# Mutating a nanobody against a Lachnospiraceae DUF3502 protein

The target was a DUF3502 domain-containing protein from Lachnospiraceae, possibly a single domain of it, and the binder was a 118-residue nanobody. All structures and effects on binding described here were computed, and none has been tested experimentally.

Target sequence: MINMPPPVDTLVPGLAFEGEDAKIVTEGTLTIGGYVSQAQVQFIDGNLDIEKDWDAYIQKLKDMGVEEYIAAYQRGYDAYMAAAEAAGN

Starting nanobody: EVQLQASGGGLVQPGGSLRLSCAASGISFDDAIVSWYRQAPGKQREVVATINTIGITRYQDSVEGRFTISRDMAKNTVYLQMNSLKPEDTAVYFCNADSVIRIGEEYWGQGTQVTVSS

The two are predicted to dock like this:
Amino acid sequence: MINMPPPVDTLVPGLAFEGEDAKIVTEGTLTIGGYVSQAQVQFIDGNLDIEKDWDAYIQKLKDMGVEEYIAAYQRGYDAYMAAAEAAGN
Amino acid sequence: EVQLQASGGGLVQPGGSLRLSCAASGISFDDAIVSWYRQAPGKQREVVATINTIGITRYQDSVEGRFTISRDMAKNTVYLQMNSLKPEDTAVYFCNADSVIRIGEEYWGQGTQVTVSS
Repeated sequence: MINMPPPVDTLVPGLAFEGEDAKIVTEGTLTIGGYVSQAQVQFIDGNLDIEKDWDAYIQKLKDMGVEEYIAAYQRGYDAYMAAAEAAGN
Repeated sequence: EVQLQASGGGLVQPGGSLRLSCAASGISFDDAIVSWYRQAPGKQREVVATINTIGITRYQDSVEGRFTISRDMAKNTVYLQMNSLKPEDTAVYFCNADSVIRIGEEYWGQGTQVTVSS
């Protein structure tokens, strides 16, 4: 599993997302997270085969916006860390 | 039963506009990646525009700037606004819904013919 979104329960406390990033993170956590959980079960059960199905699985994650999801999270984290640095933490 | 109904095709002159509609029942477009495909005579079906569940849109290079995909969640309908139409846009257009909550569930609408000719 190379390109996994973070689970919702790994959010850094105090992270805030604004505008479009808030929508991407909220909707992406639900839809991408749910899809990943389902796909993991199917790879374990053998209903998906890593050698045959991996490329399609990765492409589906990209189509769902996983790259935009990761970028939105990174922007929120960078802003949080910049604010913490300015306050001397 | 999932049904996709594509409509809005027709005959237009070069430079004209059309708006295609894809209305769904049995599936919510909140839960699917929705795409418009087209197939010209003698060619393979190709993706033209996609909108995902978050609202991120993607376009084939040849239509970017001329076509706009959008959705109306209250009507469970996805649109393709097609401006500055060219003869090479002539094709049968199909809508496709690819479920993100049920892996492997993909649905196709009936095609609607778009003809661009002077």

Numbering is sequential along each chain rather than by an antibody scheme. Residues belong to the nanobody unless marked as the target's.

The starting design lay against a mostly helical surface. In CDR1, Ile33 packed on target Lys60, Asp63 and Met64. In CDR2, Asn52 hydrogen-bonded to the backbone of target Asp63 and Met64, while Ile54 and Ile56 rested on target residues around Ile24 and Glu68, respectively. Arg58 formed salt bridges with target Asp63 and Glu68. CDR3 stretched from a salt bridge between Asp98 and target Lys60 to Ile103, which lay on target Tyr35, Gln38 and Ala39.

## Trial 1: I33L, R58Y

With I33L in CDR1 and R58Y in CDR2, predicted affinity increased. Leu33 kept isoleucine's contacts. Tyr58 gave up the salt bridges but packed on target Asp63 and Glu68, hydrogen-bonded to the latter, and retained the hydrogen bond to the target Lys62 backbone. A rigid ring with a polar tip may suit this patch better than a flexible charge, though neither mutation was tested alone. Both entered the running best.

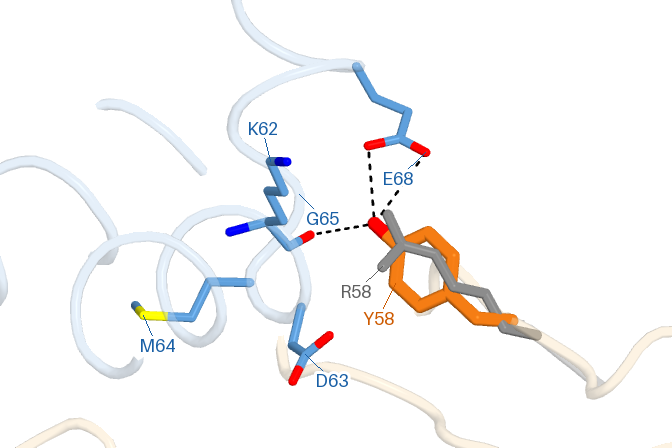
R58Y near target Lys62, Asp63 and Glu68, with the old side chain in gray, the new one in orange and target residues in blue. Each close-up shows one of several predicted models, with close polar atoms joined by dashes; some don't hold up in repeat predictions, and the text doesn't count them.

## Trial 2: Y58E, R102N

Y58E in CDR2 and R102N in CDR3 made predicted binding much weaker. Glu58 held no steady contact, plausibly because target Asp63 and Glu68 repelled it, and Asn102 lost arginine's faint touch on target Gln38. The pose shifted, and Ile54 lost its backbone hydrogen bond to target Lys23 and its packing on target Ile24.

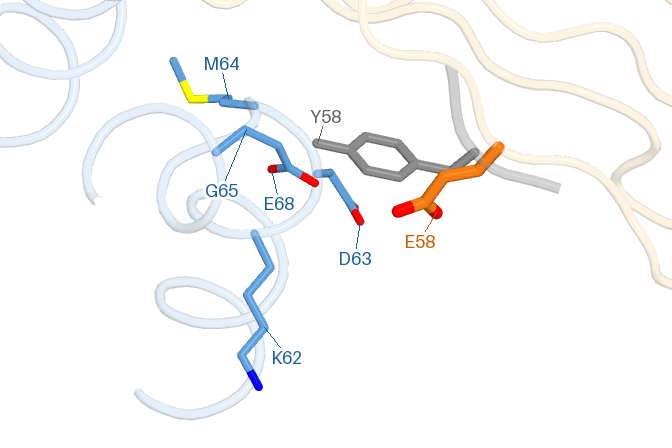
Y58E with target Lys62, Asp63 and Glu68.

## Trial 3: I56F, S99T, I101D

Combining I56F in CDR2 with S99T and I101D in CDR3 was predicted to destabilize the complex greatly. Previously, Ile56 had packed on target Glu68, while the backbones of Ser99 and Ile101 had hydrogen-bonded to target Lys60 and Gln38, respectively. No reliable pose emerged, so the cause remained unclear.

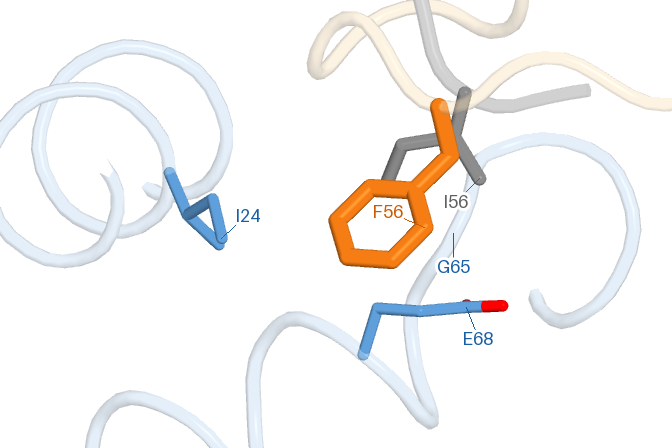
I56F with target Ile24, Gly65 and Glu68.

## Trial 4: L33V, Y58F

Predicted affinity decreased sharply with L33V and Y58F. The nanobody could not be placed with confidence. Phenylalanine lacks the hydroxyl that lets tyrosine hydrogen-bond, and valine has less reach toward target Met64 than leucine, so either loss could have mattered.

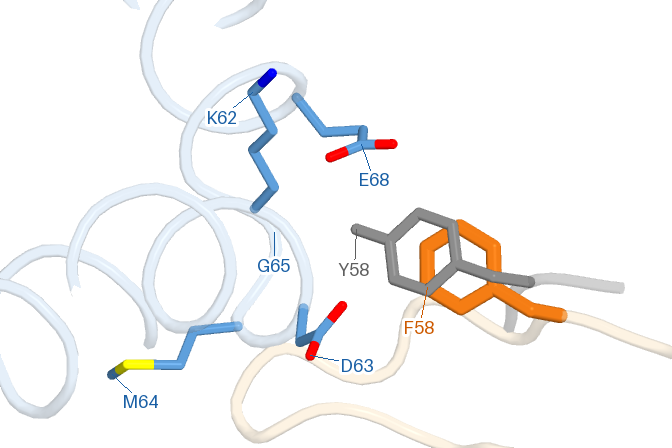
Y58F with target Lys62, Asp63 and Glu68.

## Trial 5: I56F, Y58K

The CDR2 pair I56F and Y58K gave far weaker predicted binding. Lys58 found no lasting partner despite the nearby acids, suggesting that positive charge alone could not replace tyrosine. Phe56 added packing on target Ile24 and Thr53 gained a hydrogen bond to target Thr31, but Ile54 lost its bond to target Lys23.

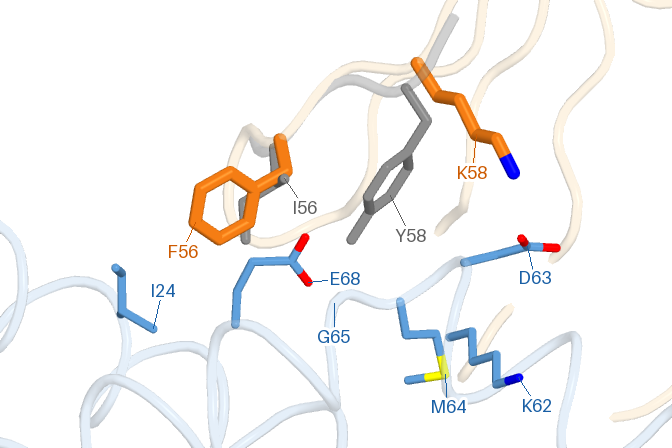
Y58K and I56F with target Ile24, Asp63 and Glu68.

## Trial 6: I54L, I101N

I54L in CDR2 and I101N in CDR3 left predicted affinity essentially unchanged. Leu54 no longer packed on target Ile24 but stayed against target Glu27 and Gly28. Both positions kept their backbone hydrogen bonds, to target Lys23 and Gln38, which may explain the tolerance. The running best stayed as it was.

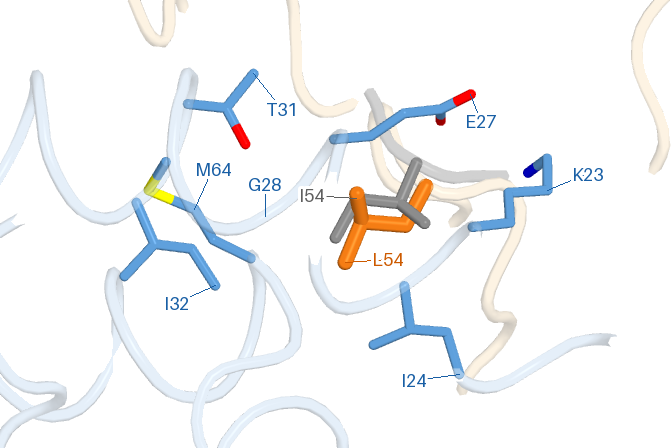
I54L with target Lys23, Ile24, Glu27 and Gly28.

## Trial 7: I54L, R102S

Pairing I54L with R102S made no appreciable difference to predicted binding. Leu54 behaved as before, and Ser102, like arginine, only grazed target Gln38. The long, charged side chain therefore seemed dispensable. Neither mutation was kept.

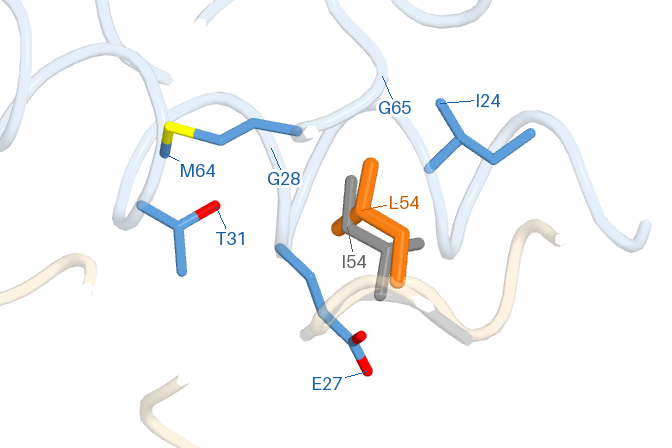
I54L with target Ile24, Glu27 and Gly28.

## Trial 8: N52L, T53D, I101M

Predicted affinity decreased with N52L and T53D in CDR2 and I101M in CDR3. The nanobody adopted a different pose, with Leu52 and Asp53 on target Gln38 and Met101 on target Gln42 and Asn47. Leucine's side chain cannot reproduce asparagine's hydrogen bonds to the backbone of target Asp63 and Met64, which may have loosened the original placement.

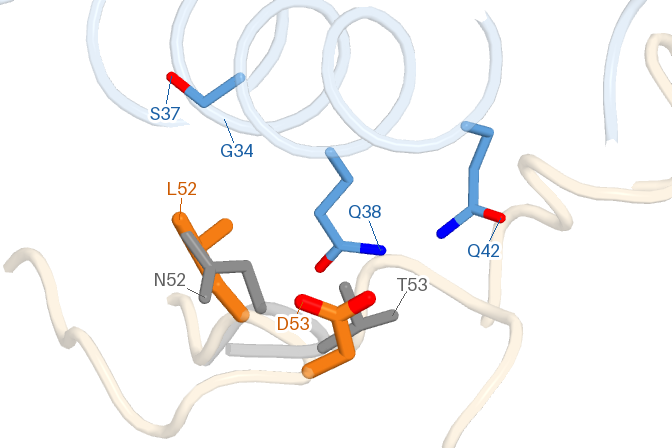
N52L and T53D near target Gln38 and Gln42, with the old binder laid onto the new pose.

## Trial 9: Y58W, D98F, I101V

Y58W, together with D98F and I101V in CDR3, was predicted to destabilize the complex severely. No dependable pose was found. Phe98 removed the charge that had paired with target Lys60, and tryptophan may have fitted poorly in tyrosine's place.

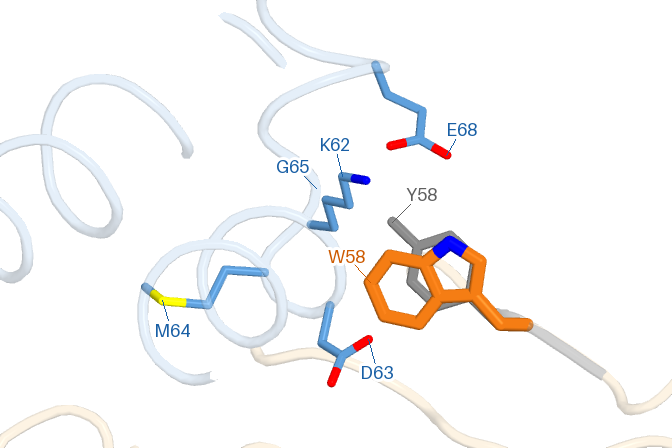
Y58W near target Lys62, Asp63 and Glu68, with the variant laid onto the earlier design's pose.

## Trial 10: I54K, Y58R, I101P

Predicted binding was much weaker with I54K, Y58R and I101P. In an altered pose, Arg58 lay on target Val8 and Leu30, Lys54 brushed target Gln38, and Pro101 packed on target Gln42. Arginine had supported the starting pose, so the other mutations were likelier causes of the move. Lysine brought charge to a packing position, and proline constrains the backbone and lacks its amide hydrogen.

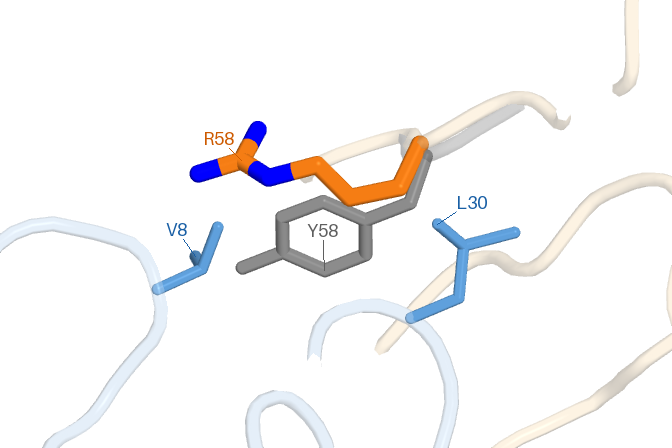
Y58R near target Val8 and Leu30, with the old binder laid onto the new pose.

## Trial 11: V100E, I101V, E106N

With V100E, I101V and E106N, all in CDR3, predicted affinity increased. Glu100 packed on target Met64 as valine had, Val101 kept the backbone bond to target Gln38, and position 106 still had no steady contact. These contacts did not explain the gain. All three mutations joined the running best.

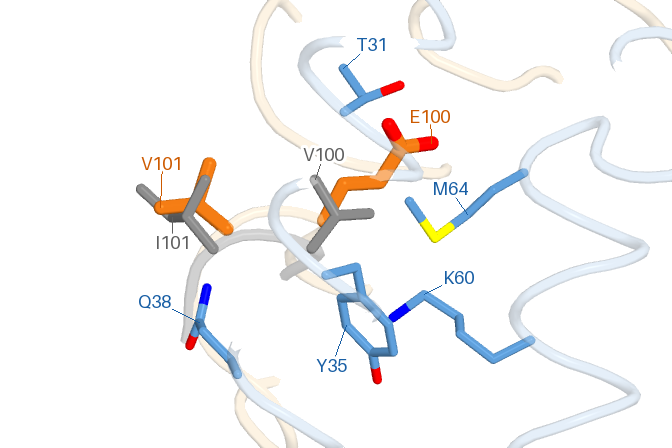
V100E and I101V with target Gln38, Lys60 and Met64.

## Trial 12: N52V, D98W

N52V and D98W caused a large decrease in predicted affinity. The variant had no trustworthy pose. Nonpolar side chains had replaced both the hydrogen-bonding Asn52 and the salt-bridging Asp98, probably leaving the target backbone and target Lys60 without good partners.

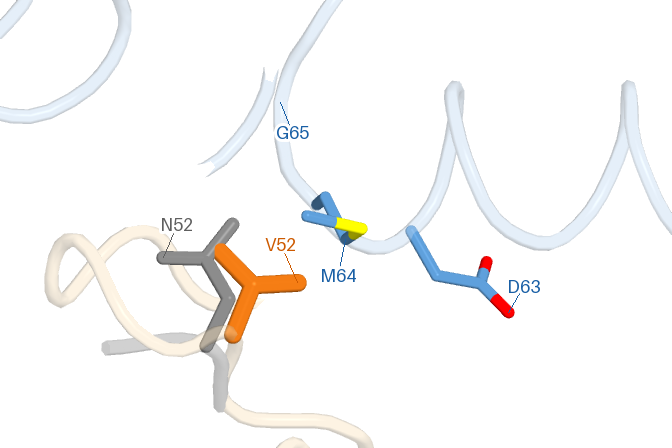
N52V near target Asp63, Met64 and Gly65, with the variant laid onto the earlier design's pose.

## Trial 13: G55R, R102K

G55R in CDR2 and R102K in CDR3 were predicted to destabilize the complex. Neither position changed its contacts, yet Ile54 lost its hold on target Lys23 and Ile24. Glycine allows backbone angles that other residues resist, so replacing it may have reshaped the loop.

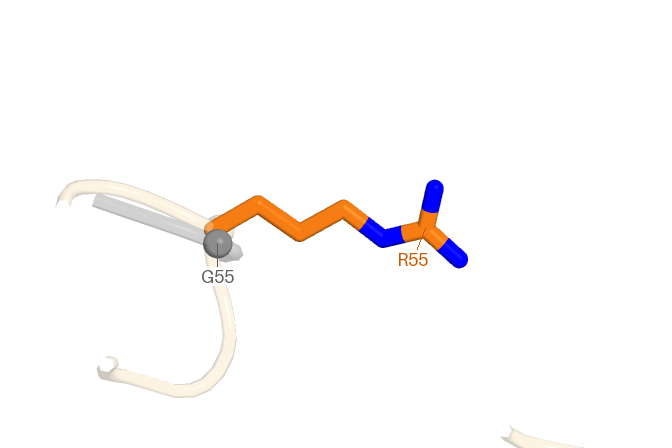
G55R, with no target residue close enough to be drawn.

## Trial 14: N52F, Y58R, E100L

Predicted binding became far weaker with N52F, Y58R and E100L. The pose was too uncertain to assign contacts. Phe52 could not supply asparagine's hydrogen bonds and may have crowded target Met64, but its effect was inseparable from those of Arg58 and Leu100.

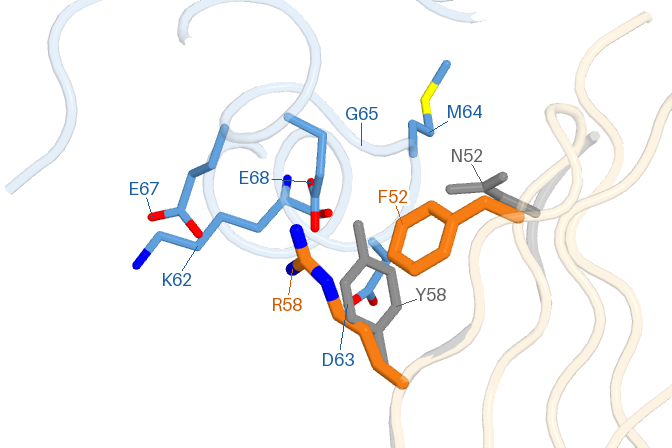
Y58R and N52F near target Asp63, Met64 and Glu68, with the variant laid onto the earlier design's pose.

## Trial 15: I54V, Y58H, I103V

I54V, Y58H and I103V decreased predicted affinity markedly. His58 still engaged target Asp63 and Glu68 but missed the target Lys62 backbone, and Asn52 lost its bond to target Asp63. Val54 lost target Ile24. Val103 traded packing on target Leu48 for target Gln42 and gained a backbone bond to target Gln38. The smaller side chains may together have lacked reach.

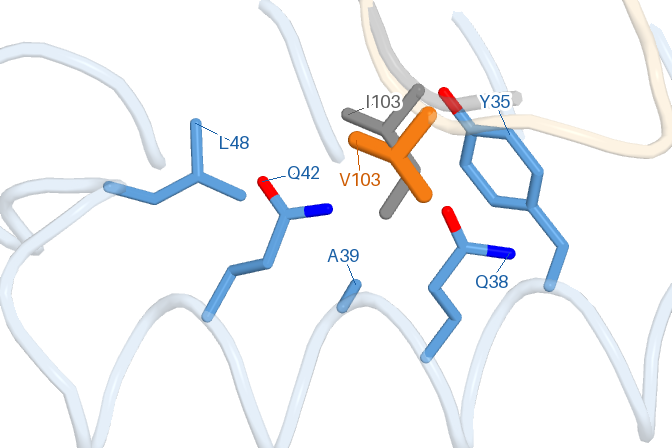
I103V with target Tyr35, Gln38, Ala39, Gln42 and Leu48.

## Trial 16: Y58N, S99E, V101Y

The combination of Y58N, S99E and V101Y was predicted to destabilize the complex strongly. No credible pose remained. Asn58 was probably too short to span tyrosine's partners, and bulkier residues at 99 and 101 may have disturbed CDR3's backbone hydrogen bonds.

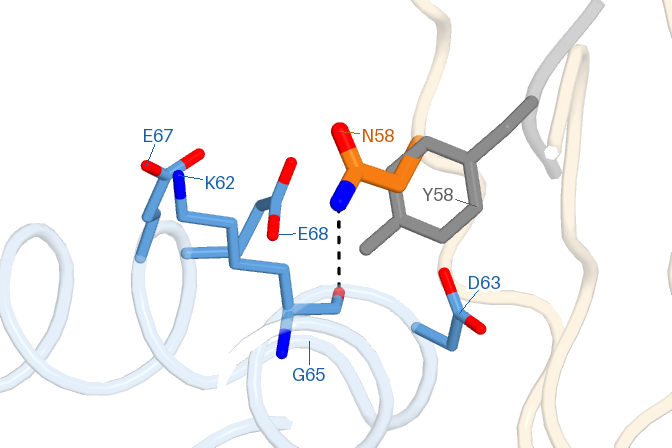
Y58N with target Lys62, Asp63 and Glu68.

## Trial 17: Y58R, D98K, I103Y

Y58R, D98K and I103Y yielded much weaker predicted binding. The placement was again unresolved. Besides the loss of Tyr58, Lys98 would put a like charge beside target Lys60, and Tyr103 may have been too large for the patch around target Ala39.

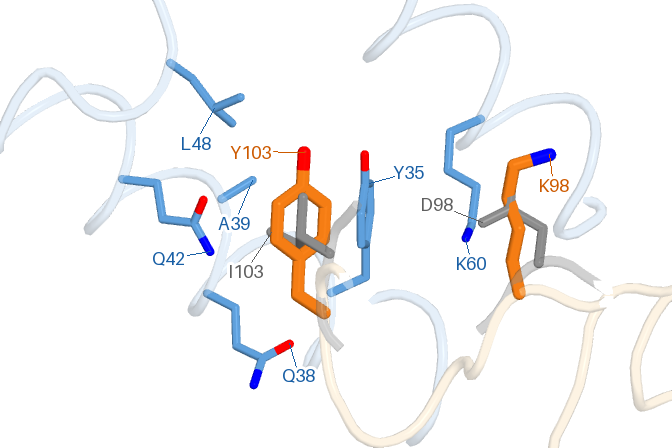
I103Y and D98K with target Tyr35, Ala39, Leu48 and Lys60.

## The final design

The best design overall came from trial 11 and carried I33L, R58Y, V100E, I101V and E106N. Its predicted binding was much stronger than the starting design's, although the modeled interface was only moderately confident.

Final sequence: EVQLQASGGGLVQPGGSLRLSCAASGISFDDALVSWYRQAPGKQREVVATINTIGITYYQDSVEGRFTISRDMAKNTVYLQMNSLKPEDTAVYFCNADSEVRIGENYWGQGTQVTVSS

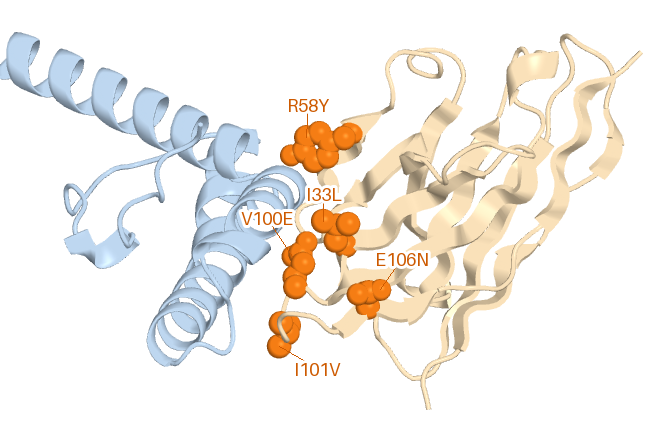
The final complex, with the target in pale blue, the binder in pale orange and side chains that differ from the start as orange spheres.

## What the target wants

The predictions favored a mix of packing and hydrogen bonding around target Lys60 to Glu68. Tyrosine at 58 offered both, and every variant replacing it had far weaker predicted binding, although each carried other mutations too. The favored neighbors were asparagine at 52 for the target backbone, aspartate at 98 for target Lys60, and aliphatic side chains at 33 and 56.

Elsewhere, the models favored isoleucine or leucine at 54 and isoleucine at 103, against target Tyr35, Gln38, Ala39 and Leu48. Positions 99 and 101 bound through their backbones, with isoleucine, valine or asparagine tolerated at 101. Valine or glutamate at 100 could pack on target Met64, while 102 and 106 made little or no contact.

With the caveat that mutations were always tested in groups, the predictions argued against an acid at 58, nonpolar residues at 52, removing or reversing the charge at 98, and replacing Gly55 with a bulky residue.